Swaps in a nanobody against pyrroloquinoline quinone biosynthesis protein D

Target, pyrroloquinoline quinone biosynthesis protein D from Hyphomicrobiales: METSAKPRLPRGVKLRHDDVRQRWTLLAPERIFEVDGTAAAVLQLCDGERDLGRIVAELAARYNAPPAMIEKDVVAMLGDLEAKRVLDL

Starting nanobody (numbered sequentially, not by an antibody scheme): DVQLVESGGGLVNPGGSLRLSCAASGRTFSTYTMGWFRQAPGKEREFVVAIDWSGNIQDAVSLEGRFTISRDNAKNTVYLQINSLRPEDTAVYYCASVFFRPRVGSKTEDDFDYWGQGTLVTVSS

A model of the two together, with the target as the first chain:
Amino acid sequence: METSAKPRLPRGVKLRHDDVRQRWTLLAPERIFEVDGTAAAVLQLCDGERDLGRIVAELAARYNAPPAMIEKDVVAMLGDLEAKRVLDL
Amino acid sequence: DVQLVESGGGLVNPGGSLRLSCAASGRTFSTYTMGWFRQAPGKEREFVVAIDWSGNIQDAVSLEGRFTISRDNAKNTVYLQINSLRPEDTAVYYCASVFFRPRVGSKTEDDFDYWGQGTLVTVSS
């Protein structure tokens, strides 16, 4: 993944919080994915404006950790979602 | 460097309730995701419920809300409240933890790095 990439949710894909069940879901055409709260935190920063470096830096600050401890897991999740065609890089 | 010790297991009657505890030692309890798994005899270890450091909870929907997780950061302890116990809830219950592991889909044991030794819950038949 290029560090200059600006991840975003494609048209028709939305991140939602189910207030009744206290769960996060990623809704796509004819597909629904359950996501955990940490994955939701990553996806909320995937706005098409933030590049990978900025996303990692903001999460590292939020989780009080070095960016290096955050970056590998962010890249892995974003790559998995791109392969599933529910995230644009 | 993270150690987890479960307690509170035992023999209970169907319909009863039980609270399990998991004492964490080492750094990082308040910043880690904590979870519970269980393993019935002859079955794979299965996800029960998890709570992240911000309080977001993910549970196994098939368990119908009978399993409730909470954490007490002052005591470095996570709890599992099990209500309306059934014979099929008989299992070894494991506490688990991991730092920052965003997950899409159901949680599996590969999503967690640290494990306790387990505590046995037996529901009489």
């Amino acid at each position: 993944m290029e560090t200059s990439a600006k991840p975003r949710l494609p048209r028709g894909v939305k991140l939602r919080h189910d207030d009744v069940r206290q769960r996060w879901t990623l809704l796509a055409p004819e597909r629904i994915f359950e996501v955990d709260g940490t994955a939701a935190a990553v996806l909320q920063l995937c706005d098409g404006e933030r590049d990978l470096g900025r996303i990692v830096a903001e999460l590292a600050a939020r989780y009080n950790a070095p960016p290096a401890m955050i970056e590998k897991d962010v890249v892995a999740m974003l790559g998995d979602l791109e392969a599933k065609r529910v995230l644009d890089l | 460097d993270v150690q987890l010790v479960e307690s509170g297991g035992g023999l209970v009657n169907p319909g009863g309730s039980l609270r399990l505890s998991c004492a964490a030692s080492g750094r990082t309890f308040s910043t880690y995701t904590m979870g519970w798994f269980r393993q019935a005899p002859g079955k794979e270890r299965e996800f029960v419920v998890a709570i992240d450091w911000s309080g977001n909870i993910q549970d196994a929907v098939s368990l119908e809300g009978r399993f409730t997780i909470s954490r007490d950061n002052a005591k470095n302890t996570v709890y599992l409240q099990i209500n309306s116990l059934r014979p099929e809830d008989t299992a070894v219950y494991y506490c688990a933890s991991v730092f920052f592991r965003p997950r899409v889909g159901s949680k599996t044991e590969d999503d967690f790095d640290y494990w306790g030794q387990g505590t046995l819950v037996t529901v009489s038949s």

Every structure and binding verdict here was computed, and none was measured.

Design 1. The swap was F100Y in the binder's CDR3, where phenylalanine lay against the target's helical residues T38, Y63, I70, D73 and V74. With F100Y applied, predicted binding fell sharply. The complex could not be placed reliably, so there were no new contacts to read. My guess is that this largely nonpolar pocket had no room or partner for the added hydroxyl.

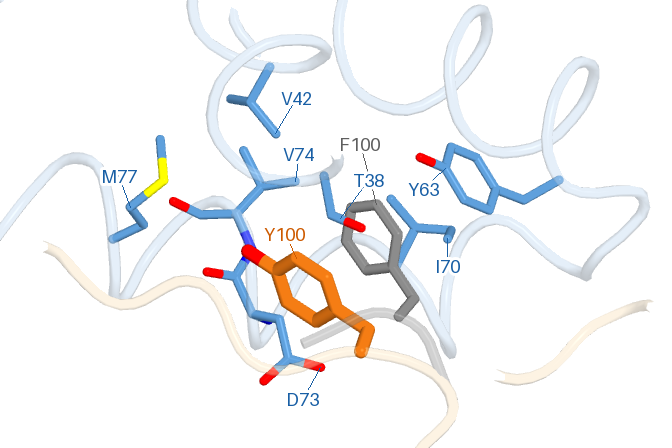
F100Y overlaid on the earlier pose, with the old side chain gray, the new one orange and target residues, including T38, Y63, I70 and V74, blue. The close-ups each come from a single predicted structure, whose polar contacts are dashed; the text counts only contacts that most of the models share.

Design 2. R101K, R103I and G105A went into the starting CDR3 together. R101 had a salt bridge to target D73, while the backbones of R103 and G105 hydrogen-bonded to target D36 and E34 respectively. Per the model, binding moved far downward from the running best. No trustworthy pose emerged. Branched isoleucine or the loss of flexible glycine may have strained the backbone pairing, but the swaps could not be separated.

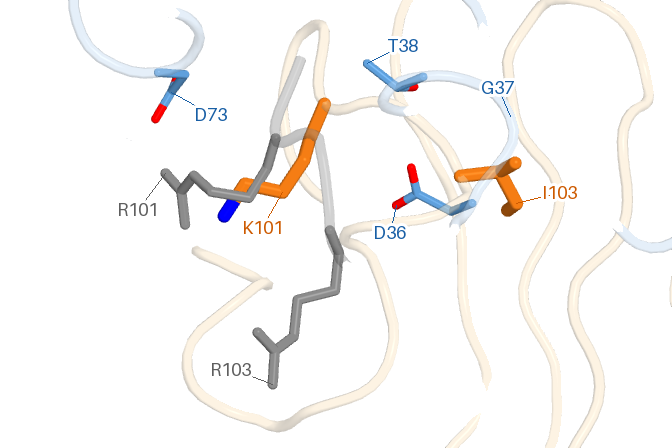
R103I and R101K overlaid on the earlier pose, near target D36, G37, T38 and D73.

Design 3. F100A removed the binder's ring from the pocket around target T38, Y63, I70, D73 and V74. Were it adopted, the model said, the target would be held much more weakly. Alanine reached only target Y63, and binder N56 lost target G37, though binder R101 pressed closer to target D73. A methyl group probably left most of the pocket empty.

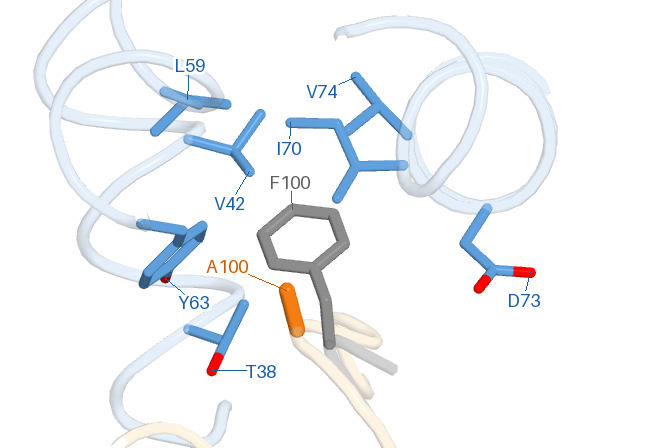
F100A with target T38, V42, L59, Y63, I70, D73 and V74.

Design 4. This combined T33S in CDR1, D52S in CDR2 and P102I in CDR3. Binder T33 and D52 only grazed the target near T38, whereas P102 nestled against target T38, A39, V42, D73 and M77. Following these swaps, the target was predicted to be bound far worse than by the running best. The binding geometry was left uncertain. I suspect the proline, which both filled space and stiffened the loop, but it was not changed alone.

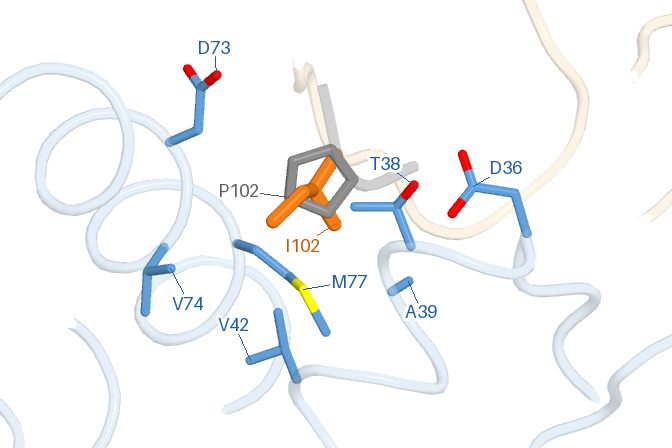
P102I beside target T38, A39, V42, D73 and M77.

Design 5. F100L put an aliphatic side chain where the binder's ring had met target T38, Y63, I70, D73 and V74. The prediction listed its effect on binding as unfavorable. Leucine kept only target Y63 and I70. Binder R101 and P102 gained contact with target D73 and V74, but binder W53 and F99 lost target R62 and I70. The drop was smaller than with alanine or tyrosine, suggesting that nonpolar bulk helped but the flat, unsubstituted ring fitted best.

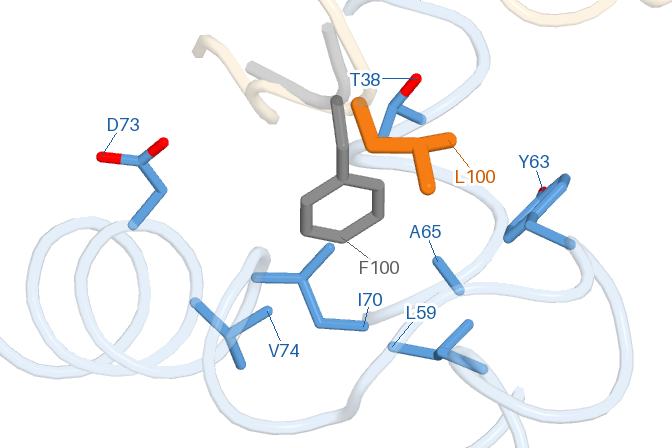
F100L among target T38, Y63, I70, D73 and V74.

Design 6. The swaps were N56S in CDR2, plus F99V and R103K in CDR3. N56 had rested on target G37, F99 had covered target Y63, A65, M69 and I70, and R103 had bonded to target D36 through its backbone. In the model, the set appeared favorable to binding, and it became the running best. S56 hydrogen-bonded to target W24, V99 touched only target M69, and K103 kept the backbone bonds. Binder F100 now also reached target V42. The new polar bond or a better-seated F100 could explain the gain, though no single swap could be credited.

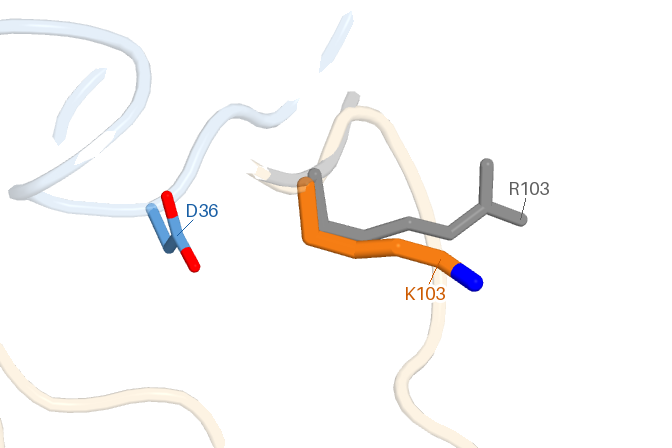
R103K next to target D36.

Design 7. I57N, P102L and K107V were made on design 6. Binder I57 had backbone hydrogen bonds to target Q22 and R23, P102 sat against the target's helices around V42 and M77, and CDR3's K107 formed a salt bridge with target D36. With these applied, computed binding went down steeply. The model found no dependable arrangement. Again a larger aliphatic residue had replaced the proline, which hinted that its shape mattered, although the other swaps may have contributed.

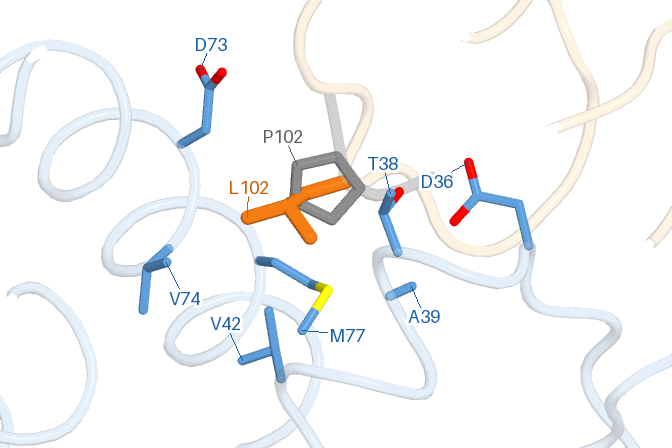
P102L with target T38, A39, V42, D73 and M77.

Design 8. Next came D52N, I57Y and F100T. Binder D52 hydrogen-bonded to the backbone of target G37, I57 paired with the target strand at Q22 and R23, and F100 filled its pocket, now including target V42 and L59. Modelled binding moved well below the running best. N52 bonded to target T38, Y57 leaned on target Q22 without the backbone bonds, and T100 touched only target T38. Binder W53 and S56 lost their hydrogen bonds to target Y63 and W24, and binder R101 touched target D73 without its salt bridge. An underfilled pocket would fit the alanine result, but the lost strand pairing could also have mattered.

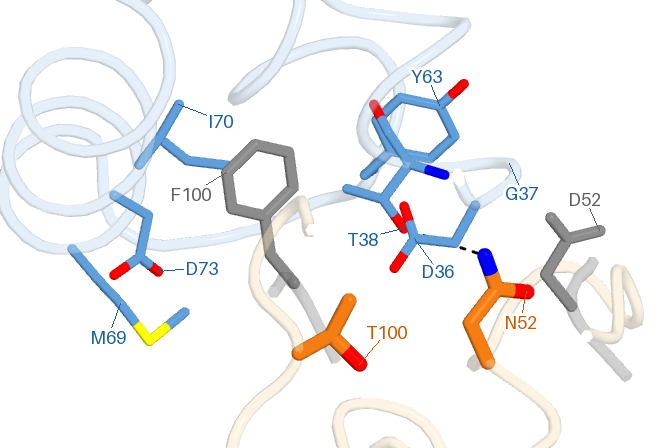
F100T and D52N, with target D36, G37, T38, Y63, I70 and D73.

Design 9. This one carried S54E and S56Y in CDR2 and V104L in CDR3. S54 brushed target Q22, S56 bonded to target W24, and V104 sat among target F33, V35, M77 and L81. Should these be adopted, the prediction ran, the target would be held more weakly. E54 gained a salt bridge to target R62, Y56 lay against target H17, W24 and G37, and L104 traded target M77 for L26. However, binder K103 lost its backbone pairing with target D36, W53 its bond to target Y63, and F100 its contact with target V42. The bulkier residues may have nudged both loops out of register.

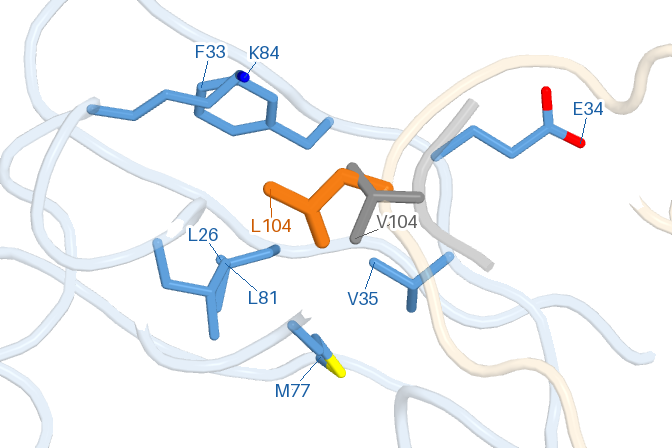
V104L amid target L26, F33, V35, M77 and L81.

Design 10. K107F alone replaced the binder lysine that formed a salt bridge with target D36. Following the swap, the target was expected to be bound better than by the running best, so it was carried forward. F107 rested against target D36, and binder Q58 gained a hydrogen bond to the backbone of target V35. Binder D52 settled onto target G37, though close to the like charge of target D36. An exposed salt bridge often earns little in water, and a ring covering this edge may have been worth more.

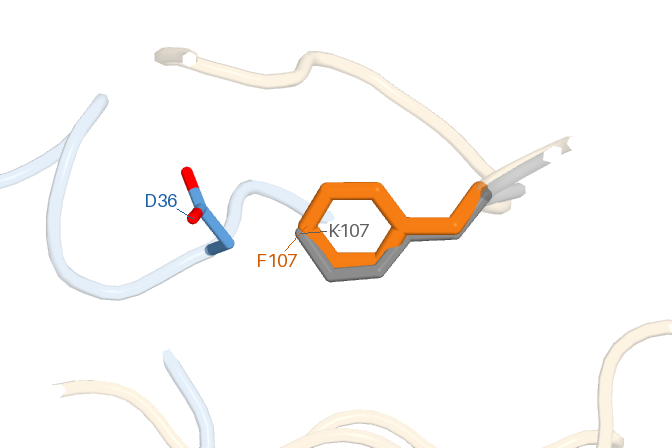
K107F alongside target D36.

Design 11. T31I in CDR1, G55L in CDR2 and K103G in CDR3 were added to design 10. T31 skimmed target R62 and Y63, G55 skimmed target Q22, and K103 had backbone bonds to target D36. The computed effect on binding was strongly unfavorable. No pose was reliable enough to interpret. Glycine can make the same backbone bonds, but its flexibility may have loosened the loop, and the other swaps remained suspects too.

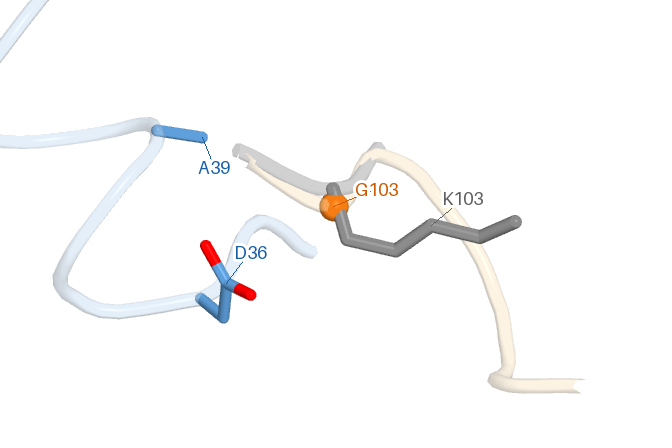
K103G near target D36 and A39.

Design 12. The swaps were T31Y, D52N and D59E. Binder T31 lightly touched target R62 and Y63, D52 bonded to the backbone of target G37 near D36, and CDR2's D59 had a salt bridge to target R23. Together they seemed very unfavorable to predicted binding. Y31 lay against target Y63, N52 stayed on target G37 but bonded to T38, and E59 kept the salt bridge. These contacts did not explain so large a loss.

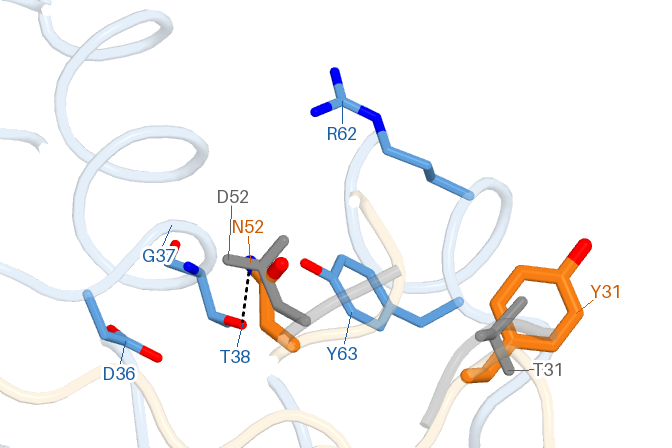
D52N and T31Y, with target D36, G37, T38, R62 and Y63.

Design 13. G55R put a long, charged side chain at a CDR2 position that only just reached target Q22. With it applied, predicted binding stayed about flat, and design 10 remained the running best. Arginine made the same faint contact, so it probably pointed into solvent.

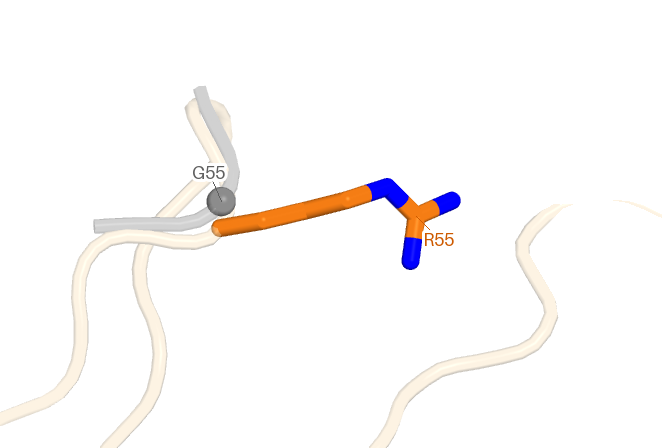
G55R, with no target residue close enough to be drawn.

Design 14. D52S alone removed the binder carboxylate that bonded to target G37 and sat near target D36. Per the model, binding moved neither appreciably up nor down, and the swap was not kept. S52 still touched target G37 without the hydrogen bond, and binder Q58 lost its bond to target V35. Relief of charge repulsion may have roughly offset those losses.

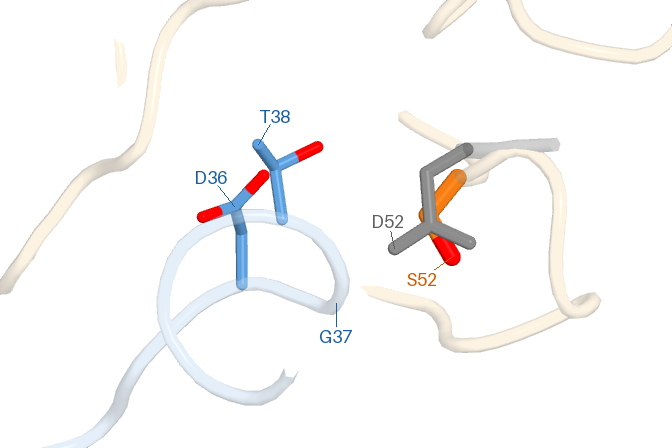
D52S by target D36, G37 and T38.

Design 15. D52S, S54D and G55R went into CDR2 of design 10 together. D52 had bonded to target G37 near D36, S54 had no consistent contact, and G55 grazed target Q22. With these adopted, the target was predicted to be held more tightly, making this the running best. D54 hydrogen-bonded to target W24, while R55 stayed peripheral. Binder S52, W53 and S56 all bonded to the backbone of target G37, and T31 met target Y63, although W53 lost target R62 and Q58 its bond to target V35. D52S and G55R had each been neutral alone, so the gain may have come from S54D or from the swaps cooperating.

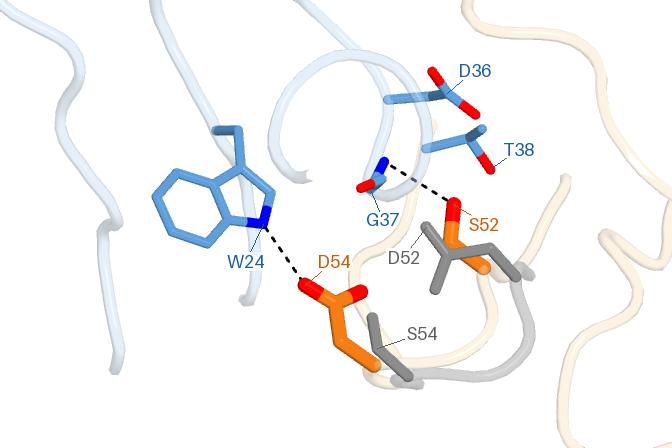
D52S and S54D with target W24, D36, G37 and T38.

Design 16. T31F, F100N and K103Y were tried on design 15. Binder T31 rested on target Y63, F100 occupied the helical pocket, and K103 lay along target D36 with its backbone bonds. Afterward, the target was expected to be bound much worse than by the running best. The model could not settle on a complex. Polar asparagine in a greasy pocket was a likely cause, consistent with the other F100 swaps, but it was not isolated.

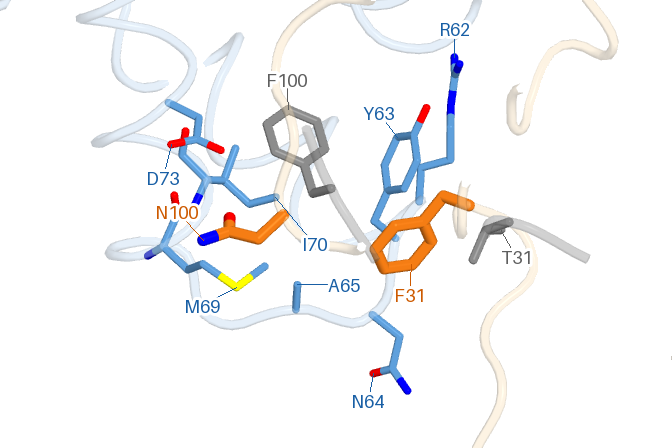
F100N and T31F overlaid on the earlier pose, near target R62, Y63, I70 and D73.

Design 17. S52Y, W53H and R55Q all changed CDR2. S52 and W53 bonded to the backbone of target G37, W53 also lay against and bonded to target Y63, and R55 hardly reached target Q22. The predicted effect on binding was unfavorable. Y52 kept its G37 bond and added one to target D36, H53 touched target Y63 without hydrogen bonding, and Q55 made no lasting contact. Binder V61 reached target R23, but binder D54, S56 and I57 lost bonds to target W24, G37 and Q22 respectively. Extra bulk at 52 or the smaller ring at 53 may have unsettled this network.

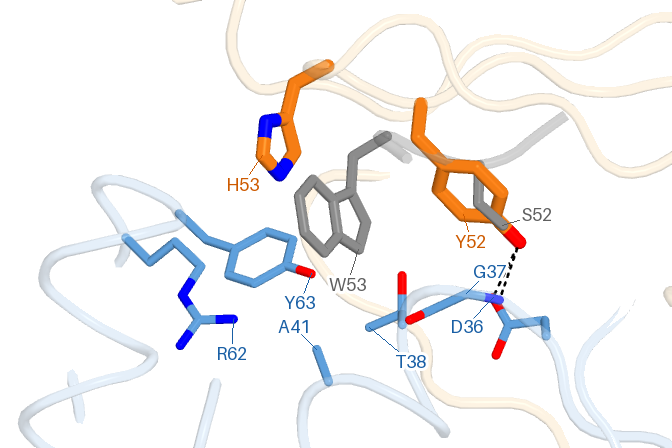
S52Y and W53H with target D36, G37, T38, R62 and Y63.

The overall best was design 15, carrying D52S, S54D, G55R, N56S, F99V, R103K and K107F. Its predicted binding was far better than the start's, and its interface was modelled with confidence.

Final sequence: DVQLVESGGGLVNPGGSLRLSCAASGRTFSTYTMGWFRQAPGKEREFVVAISWDRSIQDAVSLEGRFTISRDNAKNTVYLQINSLRPEDTAVYYCASVVFRPKVGSFTEDDFDYWGQGTLVTVSS

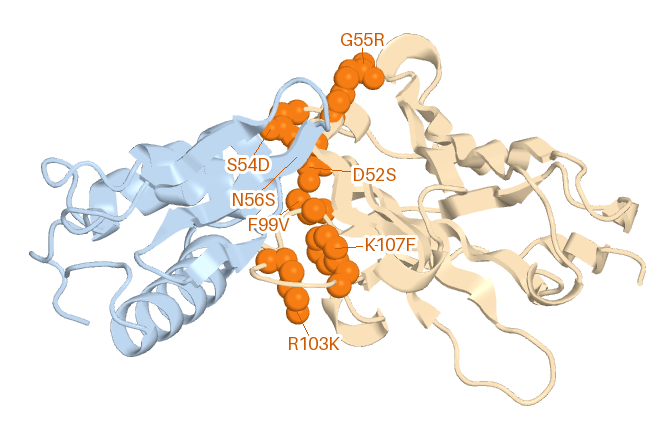
The final complex, with the target pale blue, the binder pale orange and side chains that differ from the start as orange spheres.

The predictions favored a CDR3 anchored by phenylalanine at binder position 100, in the pocket of target T38, V42, L59, Y63, I70, D73 and V74. Smaller, aliphatic and hydroxylated replacements each lowered predicted binding. Around that anchor, the best design kept R101 paired with target D73, P102 against the helices, and compact V104 among target F33, V35, M77 and L81. Binder K103 and G105 supplied backbone bonds to target D36 and E34. Support for these neighbors came from combined swaps, so it was less certain. At binder 107, phenylalanine was favored over a lysine salt bridge.

In CDR2, the predictions favored small polar residues at 52, 54 and 56 facing target G37 and W24, along with W53 on target Y63. The best design also kept I57's backbone along target Q22 and R23, and D59 paired with target R23. Binder 55 tolerated arginine, and 99 did not need its ring. The changes to avoid, on these predictions, were replacing F100 and, more tentatively, replacing P102 or adding bulk that disturbed the backbone hydrogen bonds of either loop.